The target is a stress-response A/B barrel domain-containing protein from Corynebacterium.

Target sequence: MIRHVLMIRWKDSFTDDIRSKWVDGLEKLEANIPGLLKLIHGHDILKTEKSWDHVIIADFTSTEAIAVYNTHPLHEAIKPYSLPNAEEIAYVDFELP

Starting nanobody, numbered sequentially along the chain: EVQLLESGGGEVQPGGSLRLSCAASGSISSIFAMSWYRQAPGKQREWVSTINDVGGIAYAESVKGRFTISRDNAKNTLYLQMSSLRAEDTAVYYCARVDPGEDDDDRLEVYWGQGTLVTVKP

This is the structural model for those sequences.
């Protein structure tokens, strides 16, 4: 089982209206993408100089399931809300025990 | 029943331009998103570009600045304007459409076209 952890820093162009639509789409992915077992996300609450703005944590059955997810039309459908409005994205994928 | 039909593919010289169209059988004004994908022989299908229900647009890095996605809701048609074409752009290009589910606000439905071939000659 593989855990994907993704952190985002937003540009000022990521307004509340865009955020709402992004969140709605993001929360639909778990029910609709094969091999995606769990998806949770949240915004940062400490807001320090080293803090990022938002995190996504997603669990997959395999690395093949990650490849399916990365190109899935439902995943790509939410990119126009996030990708143009992201200052920086970082991620790690690791095997769970 | 949603149907998607791609057109506009063909052969072109390096540096040339093509415009792809994807005609939808139903209205595209109420969709969640529409996208272009491509698949070169022997390679995995890759995402090219998406336009969503509010006109937000994103591109894969490999096509950014060269390709433009757009839609015409009156004609129920998605477009991909391709310019500065390179040999690595040779692929079958597919249209995809994501709709809300009819009976469940958590379900989304995905539809694919059959593809149109773009060949960029060496």
């Amino acid at each position: 089982m593989i855990r994907h952890v993704l952190m985002i820093r937003w540009k000022d162009s990521f307004t509340d209206d865009i955020r709402s639509k992004w969140v709605d789409g993001l929360e639909k992915l778990e029910a609709n993408i094969p091999g995606l077992l769990k998806l949770i996300h949240g915004h940062d609450i400490l807001k320090t100089e080293k803090s990022w703005d938002h995190v996504i944590i997603a669990d997959f059955t395999s690395t093949e399931a990650i490849a399916v997810y990365n190109t899935h039309p439902l995943h790509e459908a939410i990119k126009p809300y996030s990708l143009p409005n992201a200052e920086e994205i970082a991620y790690v994928d690791f095997e769970l025990p | 029943e949603v149907q998607l039909l791609e057109s506009g593919g063909g052969e072109v010289q390096p540096g040339g331009s093509l415009r792809l169209s994807c005609a939808a059988s139903g209205s595209i004004s109420s969709i969640f998103a529409m996208s272009w994908y491509r698949q070169a022989p022997g390679k995995q299908r890759e995402w090219v570009s998406t336009i969503n229900d509010v006109g937000g647009i994103a591109y894969a890095e490999s096509v950014k600045g060269r390709f433009t996605i757009s839609r015409d809701n009156a004609k129920n048609t998605l477009y991909l304007q391709m310019s500065s074409l390179r040999a690595e752009d040779t692929a079958v290009y597919y249209c995809a459409r994501v709709d809300p589910g009819e009976d469940d606000d958590d379900r989304l439905e995905v539809y694919w076209g059959q593809g149109t071939l773009v060949t960029v000659k060496p």

All structures and binding effects are computed predictions that await experimental testing.

## Step 1: G56E/D106F/V110L

Against the starting design, which is the first reference, G56E/D106F/V110L loses on predicted affinity. In the reference, G56 in CDR2 grazes target P80, while in CDR3 the D106 backbone hydrogen-bonds to target N32 and V110 rests on target P73 and L74. The variant has no reliable pose, and the loss cannot be assigned to one substitution.

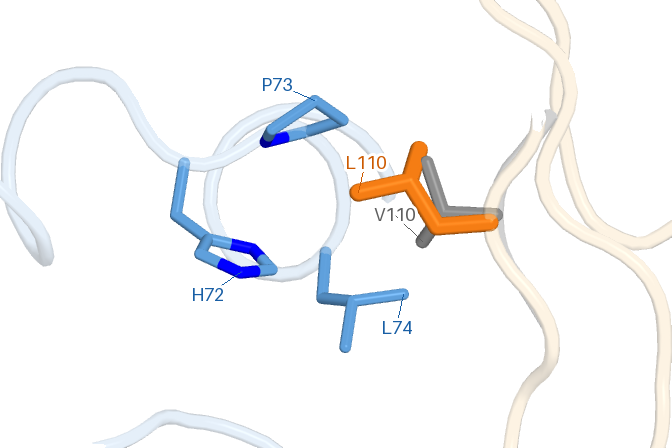
V110L beside target H72, P73 and L74, with the old side chain gray, the new one orange and target residues blue. Throughout, dashed lines are the polar contacts of just the one model drawn; the text goes by what most predictions agree on, which may be fewer bonds.

## Step 2: V98L

V98L underperforms the reference in the calculations. The CDR3 valine sits against target P73 and L74, whereas the leucine variant cannot be placed with confidence. Both side chains are hydrophobic, so the difficulty probably lies in leucine's length or shape.

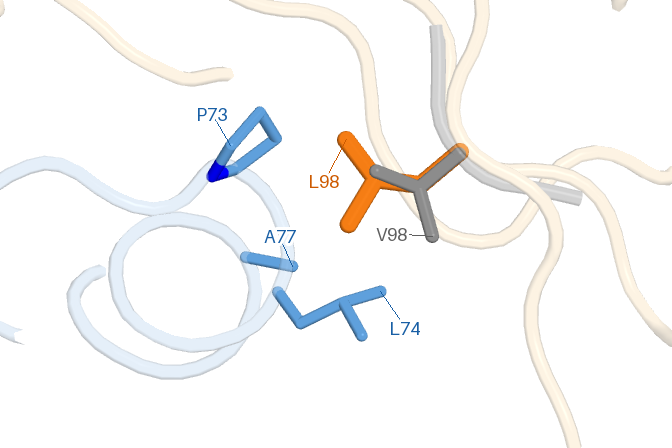
V98L laid onto the reference pose, with target P73, L74 and A77.

## Step 3: Y59S

Once Y59S is introduced, the nanobody is predicted to bind neither more tightly nor more weakly, and the reference stands. Y59 in CDR2 only brushes target L83, and serine makes no lasting contact, suggesting that the ring contributes little.

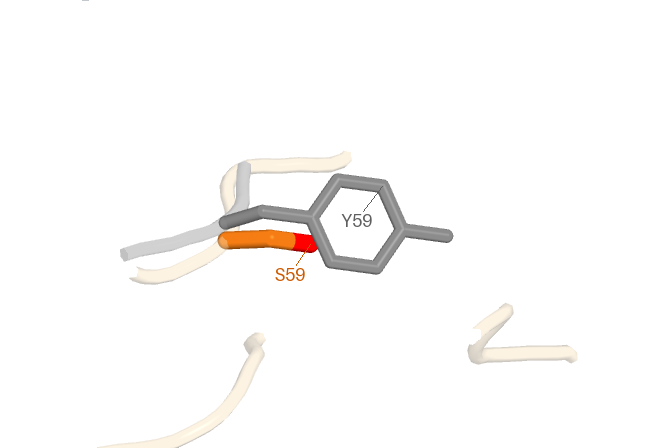
Y59S, with no target residue near enough to draw.

## Step 4: F32R

The F32R variant loses predicted affinity. F32 in CDR1 lies against target A77, and no dependable pose emerges with arginine. A flexible, charged side chain is probably a poor replacement for an aromatic ring on this nonpolar patch.

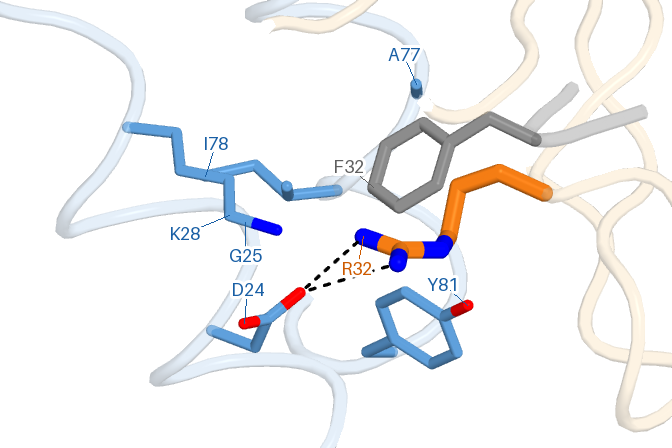
F32R with target D24, G25, K28, A77, I78 and Y81.

## Step 5: L108Y

Calculations indicate that L108Y favors complex formation, and the variant becomes the reference. Tyrosine keeps this CDR3 position's contact with target L74 and its backbone hydrogen bond to target N32, and adds packing against target K28 and N32. Target L74 also gains binder F32 as a partner while losing binder V110. The broader surface covered by the ring plausibly explains the gain.

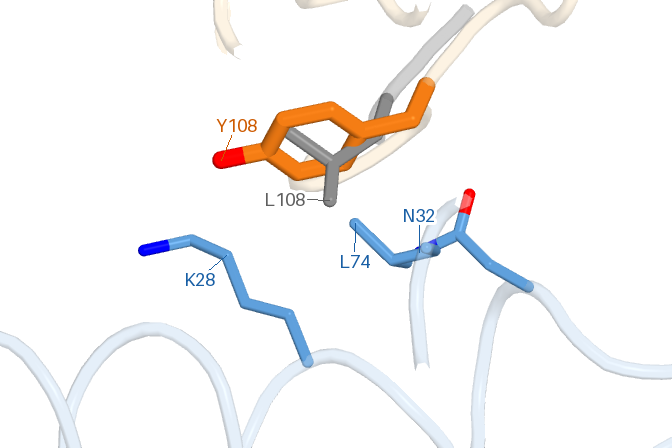
L108Y with target K28, N32 and L74.

## Step 6: V54D

After V54D, predicted affinity is higher, and the substitution is carried forward. The CDR2 valine touches target K21 and Y81. Aspartate stays against K21, forms a salt bridge with it and hydrogen-bonds to Y81. The benefit may come from these polar contacts, or simply from removing a branched hydrophobic group beside a charged residue.

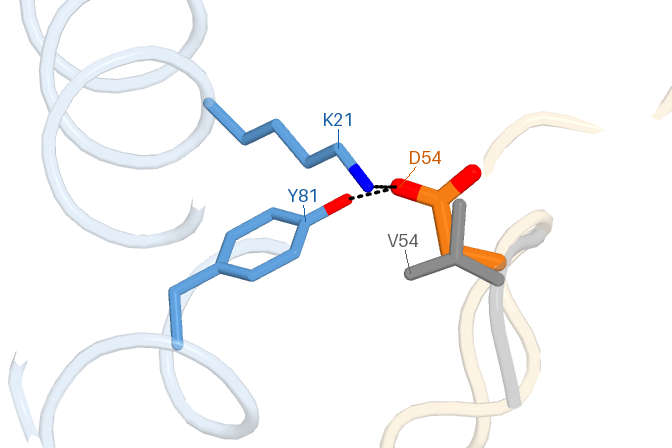
V54D with target K21 and Y81.

## Step 7: R107P

Against the reference, R107P loses on computed affinity. R107 in CDR3 leans on target A31 and hydrogen-bonds to its backbone, whereas proline only skims target N32. The backbone hydrogen bond from binder D106 to N32 also disappears, as does contact between binder A96 and target P73. Proline's restricted backbone may therefore disturb the loop beyond the substituted position.

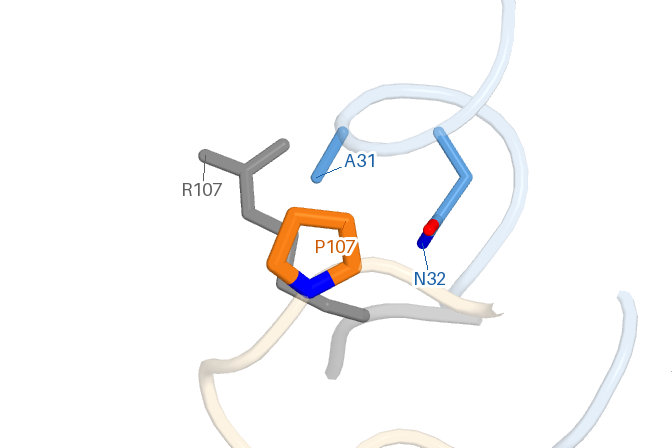
R107P with target A31 and N32.

## Step 8: V98W

V98W is predicted to underperform the reference by a wide margin. Tryptophan retains valine's contacts with target P73 and L74 and also reaches H72. However, binder Y37, W47 and A96 lose their packing against target T71, L83 and P73, respectively. The bulky ring appears to fit only at the expense of the surrounding interface.

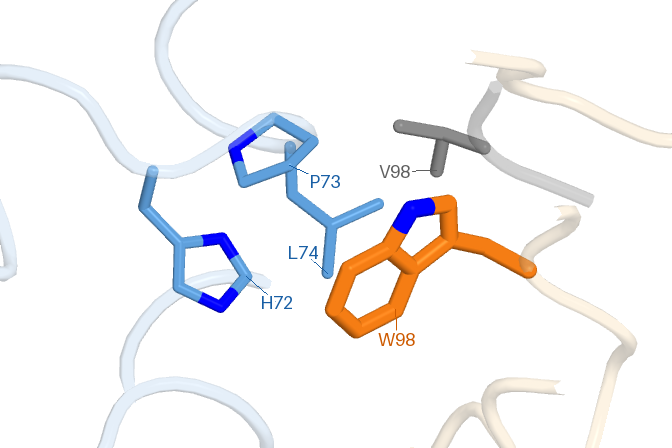
V98W with target H72, P73 and L74.

## Step 9: V98I

With V98I, the nanobody is expected to bind far more weakly. Isoleucine keeps the contact with target P73 but loses that with L74. So large a penalty for one extra methylene group suggests a site closely matched to valine's shape.

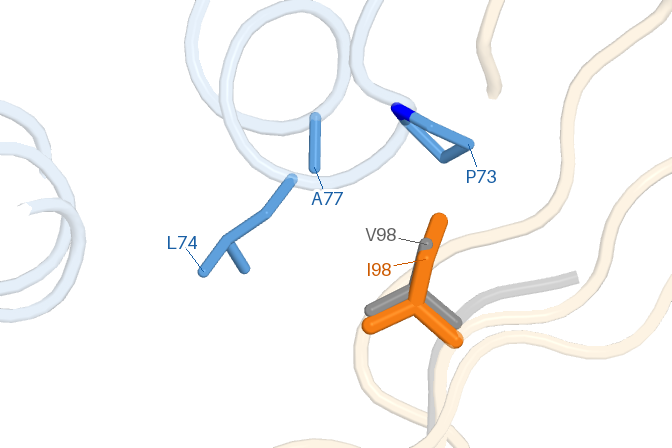
V98I with target P73, L74 and A77.

## Step 10: D54A

The D54A variant roughly keeps its predicted affinity, and the reference retains D54. Alanine gives up the salt bridge to target K21 and the hydrogen bond to target Y81, but packs against Y81, while binder N52 gains a hydrogen bond to the backbone of target A77. Either these contacts compensate, or the gain in step 6 owes more to removing valine than to adding a charge.

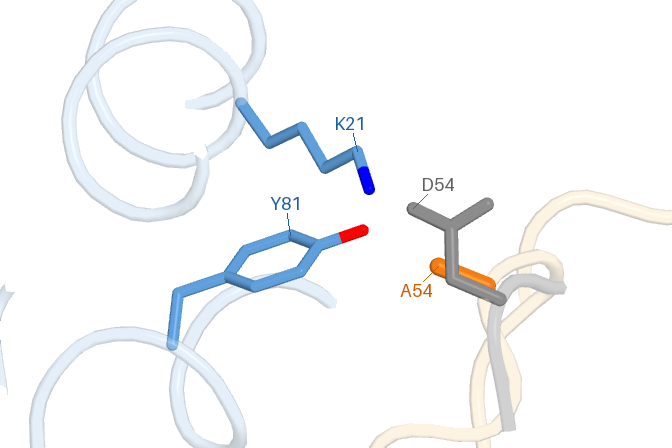
D54A with target K21 and Y81.

## Step 11: T50W

Calculations indicate that T50W strongly disfavors complex formation. T50 in CDR2 fits against target E76 and P80 and hydrogen-bonds to the E76 backbone. The tryptophan variant yields no trustworthy pose, probably because the ring crowds the target helix and lacks threonine's hydroxyl.

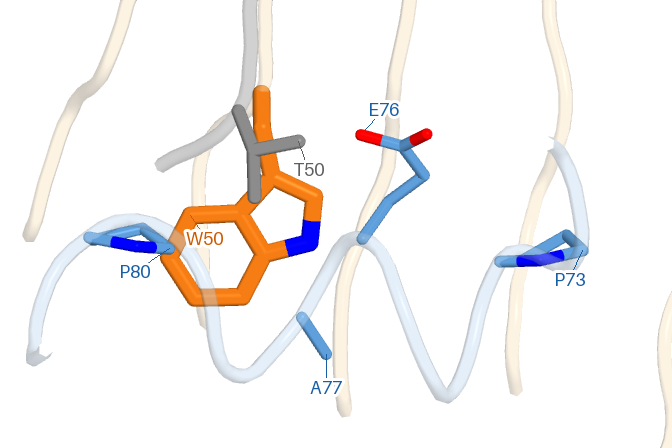
T50W with target P73, E76, A77 and P80.

## Step 12: N52T/G56A/R107L

After N52T/G56A/R107L, modelled affinity is higher, and all three substitutions enter the reference. T52 preserves asparagine's packing against target P80 and Y81 and adds a hydrogen bond to Y81. A56 settles against the same pair, where glycine hardly reaches P80. L107 gives up arginine's hydrogen bond to target A31 and only grazes A31 and N32. The contacts point to the CDR2 changes as the source of the gain, although none of the three is tested alone.

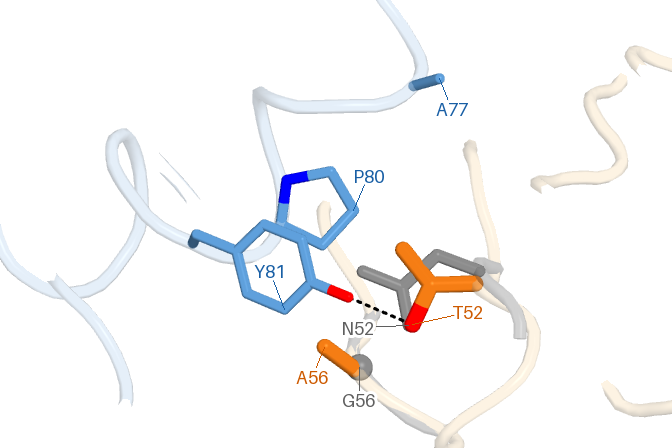
N52T/G56A with target A77, P80 and Y81.

## Step 13: T50Y/Y59V/Y108V

Against the reference, T50Y/Y59V/Y108V loses heavily on predicted affinity. No reliable pose is available to show the new contacts. The variant places a ring where T50 bonds to the backbone of target E76, shrinks the side chain covering target K28, N32 and L74, and replaces the marginal contact residue Y59. Earlier steps make positions 50 and 108 the likelier causes, but their effects cannot be separated.

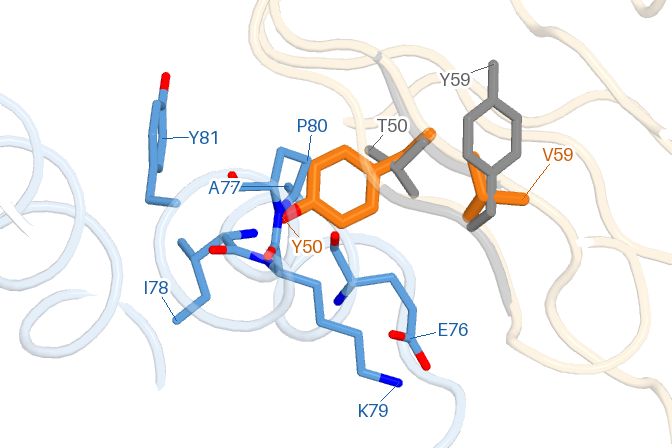
T50Y/Y59V laid onto the reference pose, with target E76, A77, I78, K79, P80 and Y81.

## Step 14: V98N

V98N falls far short of the reference in the calculations. Asparagine still touches target P73 and L74 and adds a hydrogen bond to the P73 backbone. Meanwhile, binder F32 exchanges target L74 for Y81, and binder T50 loses its hydrogen bond to target E76. The new bond probably fails to repay the cost of burying a polar amide on a nonpolar surface.

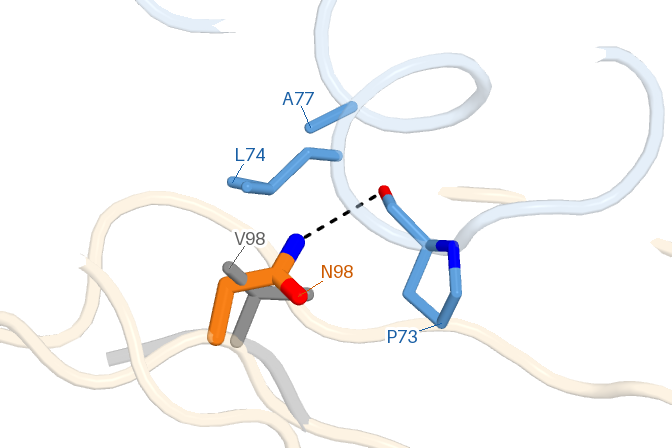
V98N with target P73, L74 and A77.

## Step 15: T50Y/A56I/D106Q

Once T50Y/A56I/D106Q is introduced, predicted binding becomes far weaker. In the reference, T50 bonds to target E76, A56 lies against target P80 and Y81, and D106 engages target K28 and N32. The variant cannot be positioned with confidence. Crowding at position 50 would agree with step 11, though the other two substitutions may contribute.

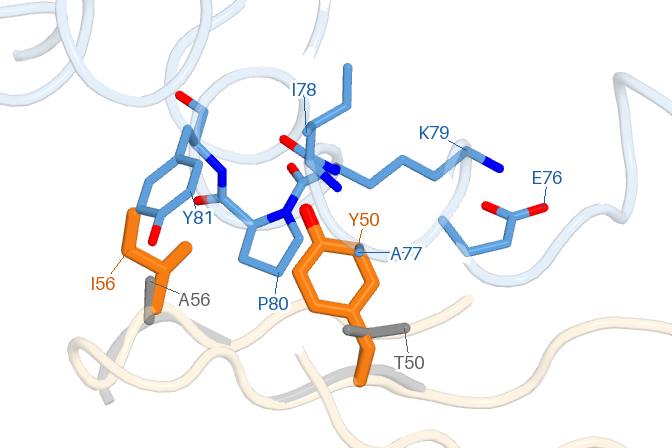
T50Y/A56I laid onto the reference pose, with target E76, A77, I78, K79, P80 and Y81.

## Step 16: D106N

The D106N variant keeps about the same computed affinity, so the reference is unchanged. Asparagine loses the salt bridge to target K28 but preserves the backbone hydrogen bond to target N32. The charge at this position therefore seems dispensable.

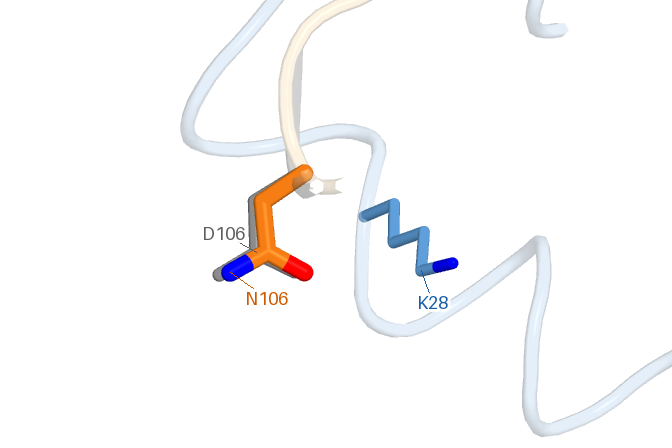
D106N with target K28.

## Final design and target preferences

The best design is the step 12 variant, which carries N52T/V54D/G56A/R107L/L108Y and is predicted to bind far better than the start.

Final sequence: EVQLLESGGGEVQPGGSLRLSCAASGSISSIFAMSWYRQAPGKQREWVSTITDDGAIAYAESVKGRFTISRDNAKNTLYLQMSSLRAEDTAVYYCARVDPGEDDDDLYEVYWGQGTLVTVKP

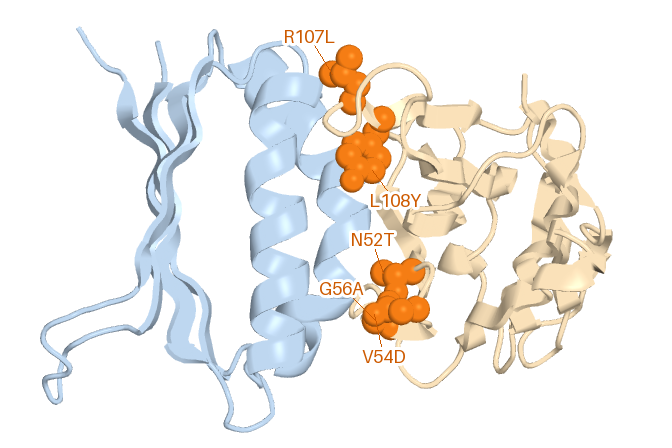
The final complex, with the target pale blue, the binder pale orange and side chains that differ from the start as orange spheres.

The predictions favor a binder that fits closely along the target's largely helical stretch from T71 to P84 and also reaches K21, K28 and N32. Binder framework residues Y37, W47 and W112 support this interface but are not varied. The clearest preferences are for valine at binder position 98, against target P73 and L74, and threonine at 50, against target E76 and P80. Aromatic rings are favored at 32, over target L74, A77 and I78, and at 108, across target K28, N32 and L74.

Near target P80 and Y81, the predictions favor compact binder side chains: T52 and A56, supported only as part of a combined change, and aspartate or alanine at 54. Serine at 59 and asparagine at 106 are tolerated. The calculations argue against larger or polar residues at 98, bulky rings at 50, arginine at 32 and proline at 107.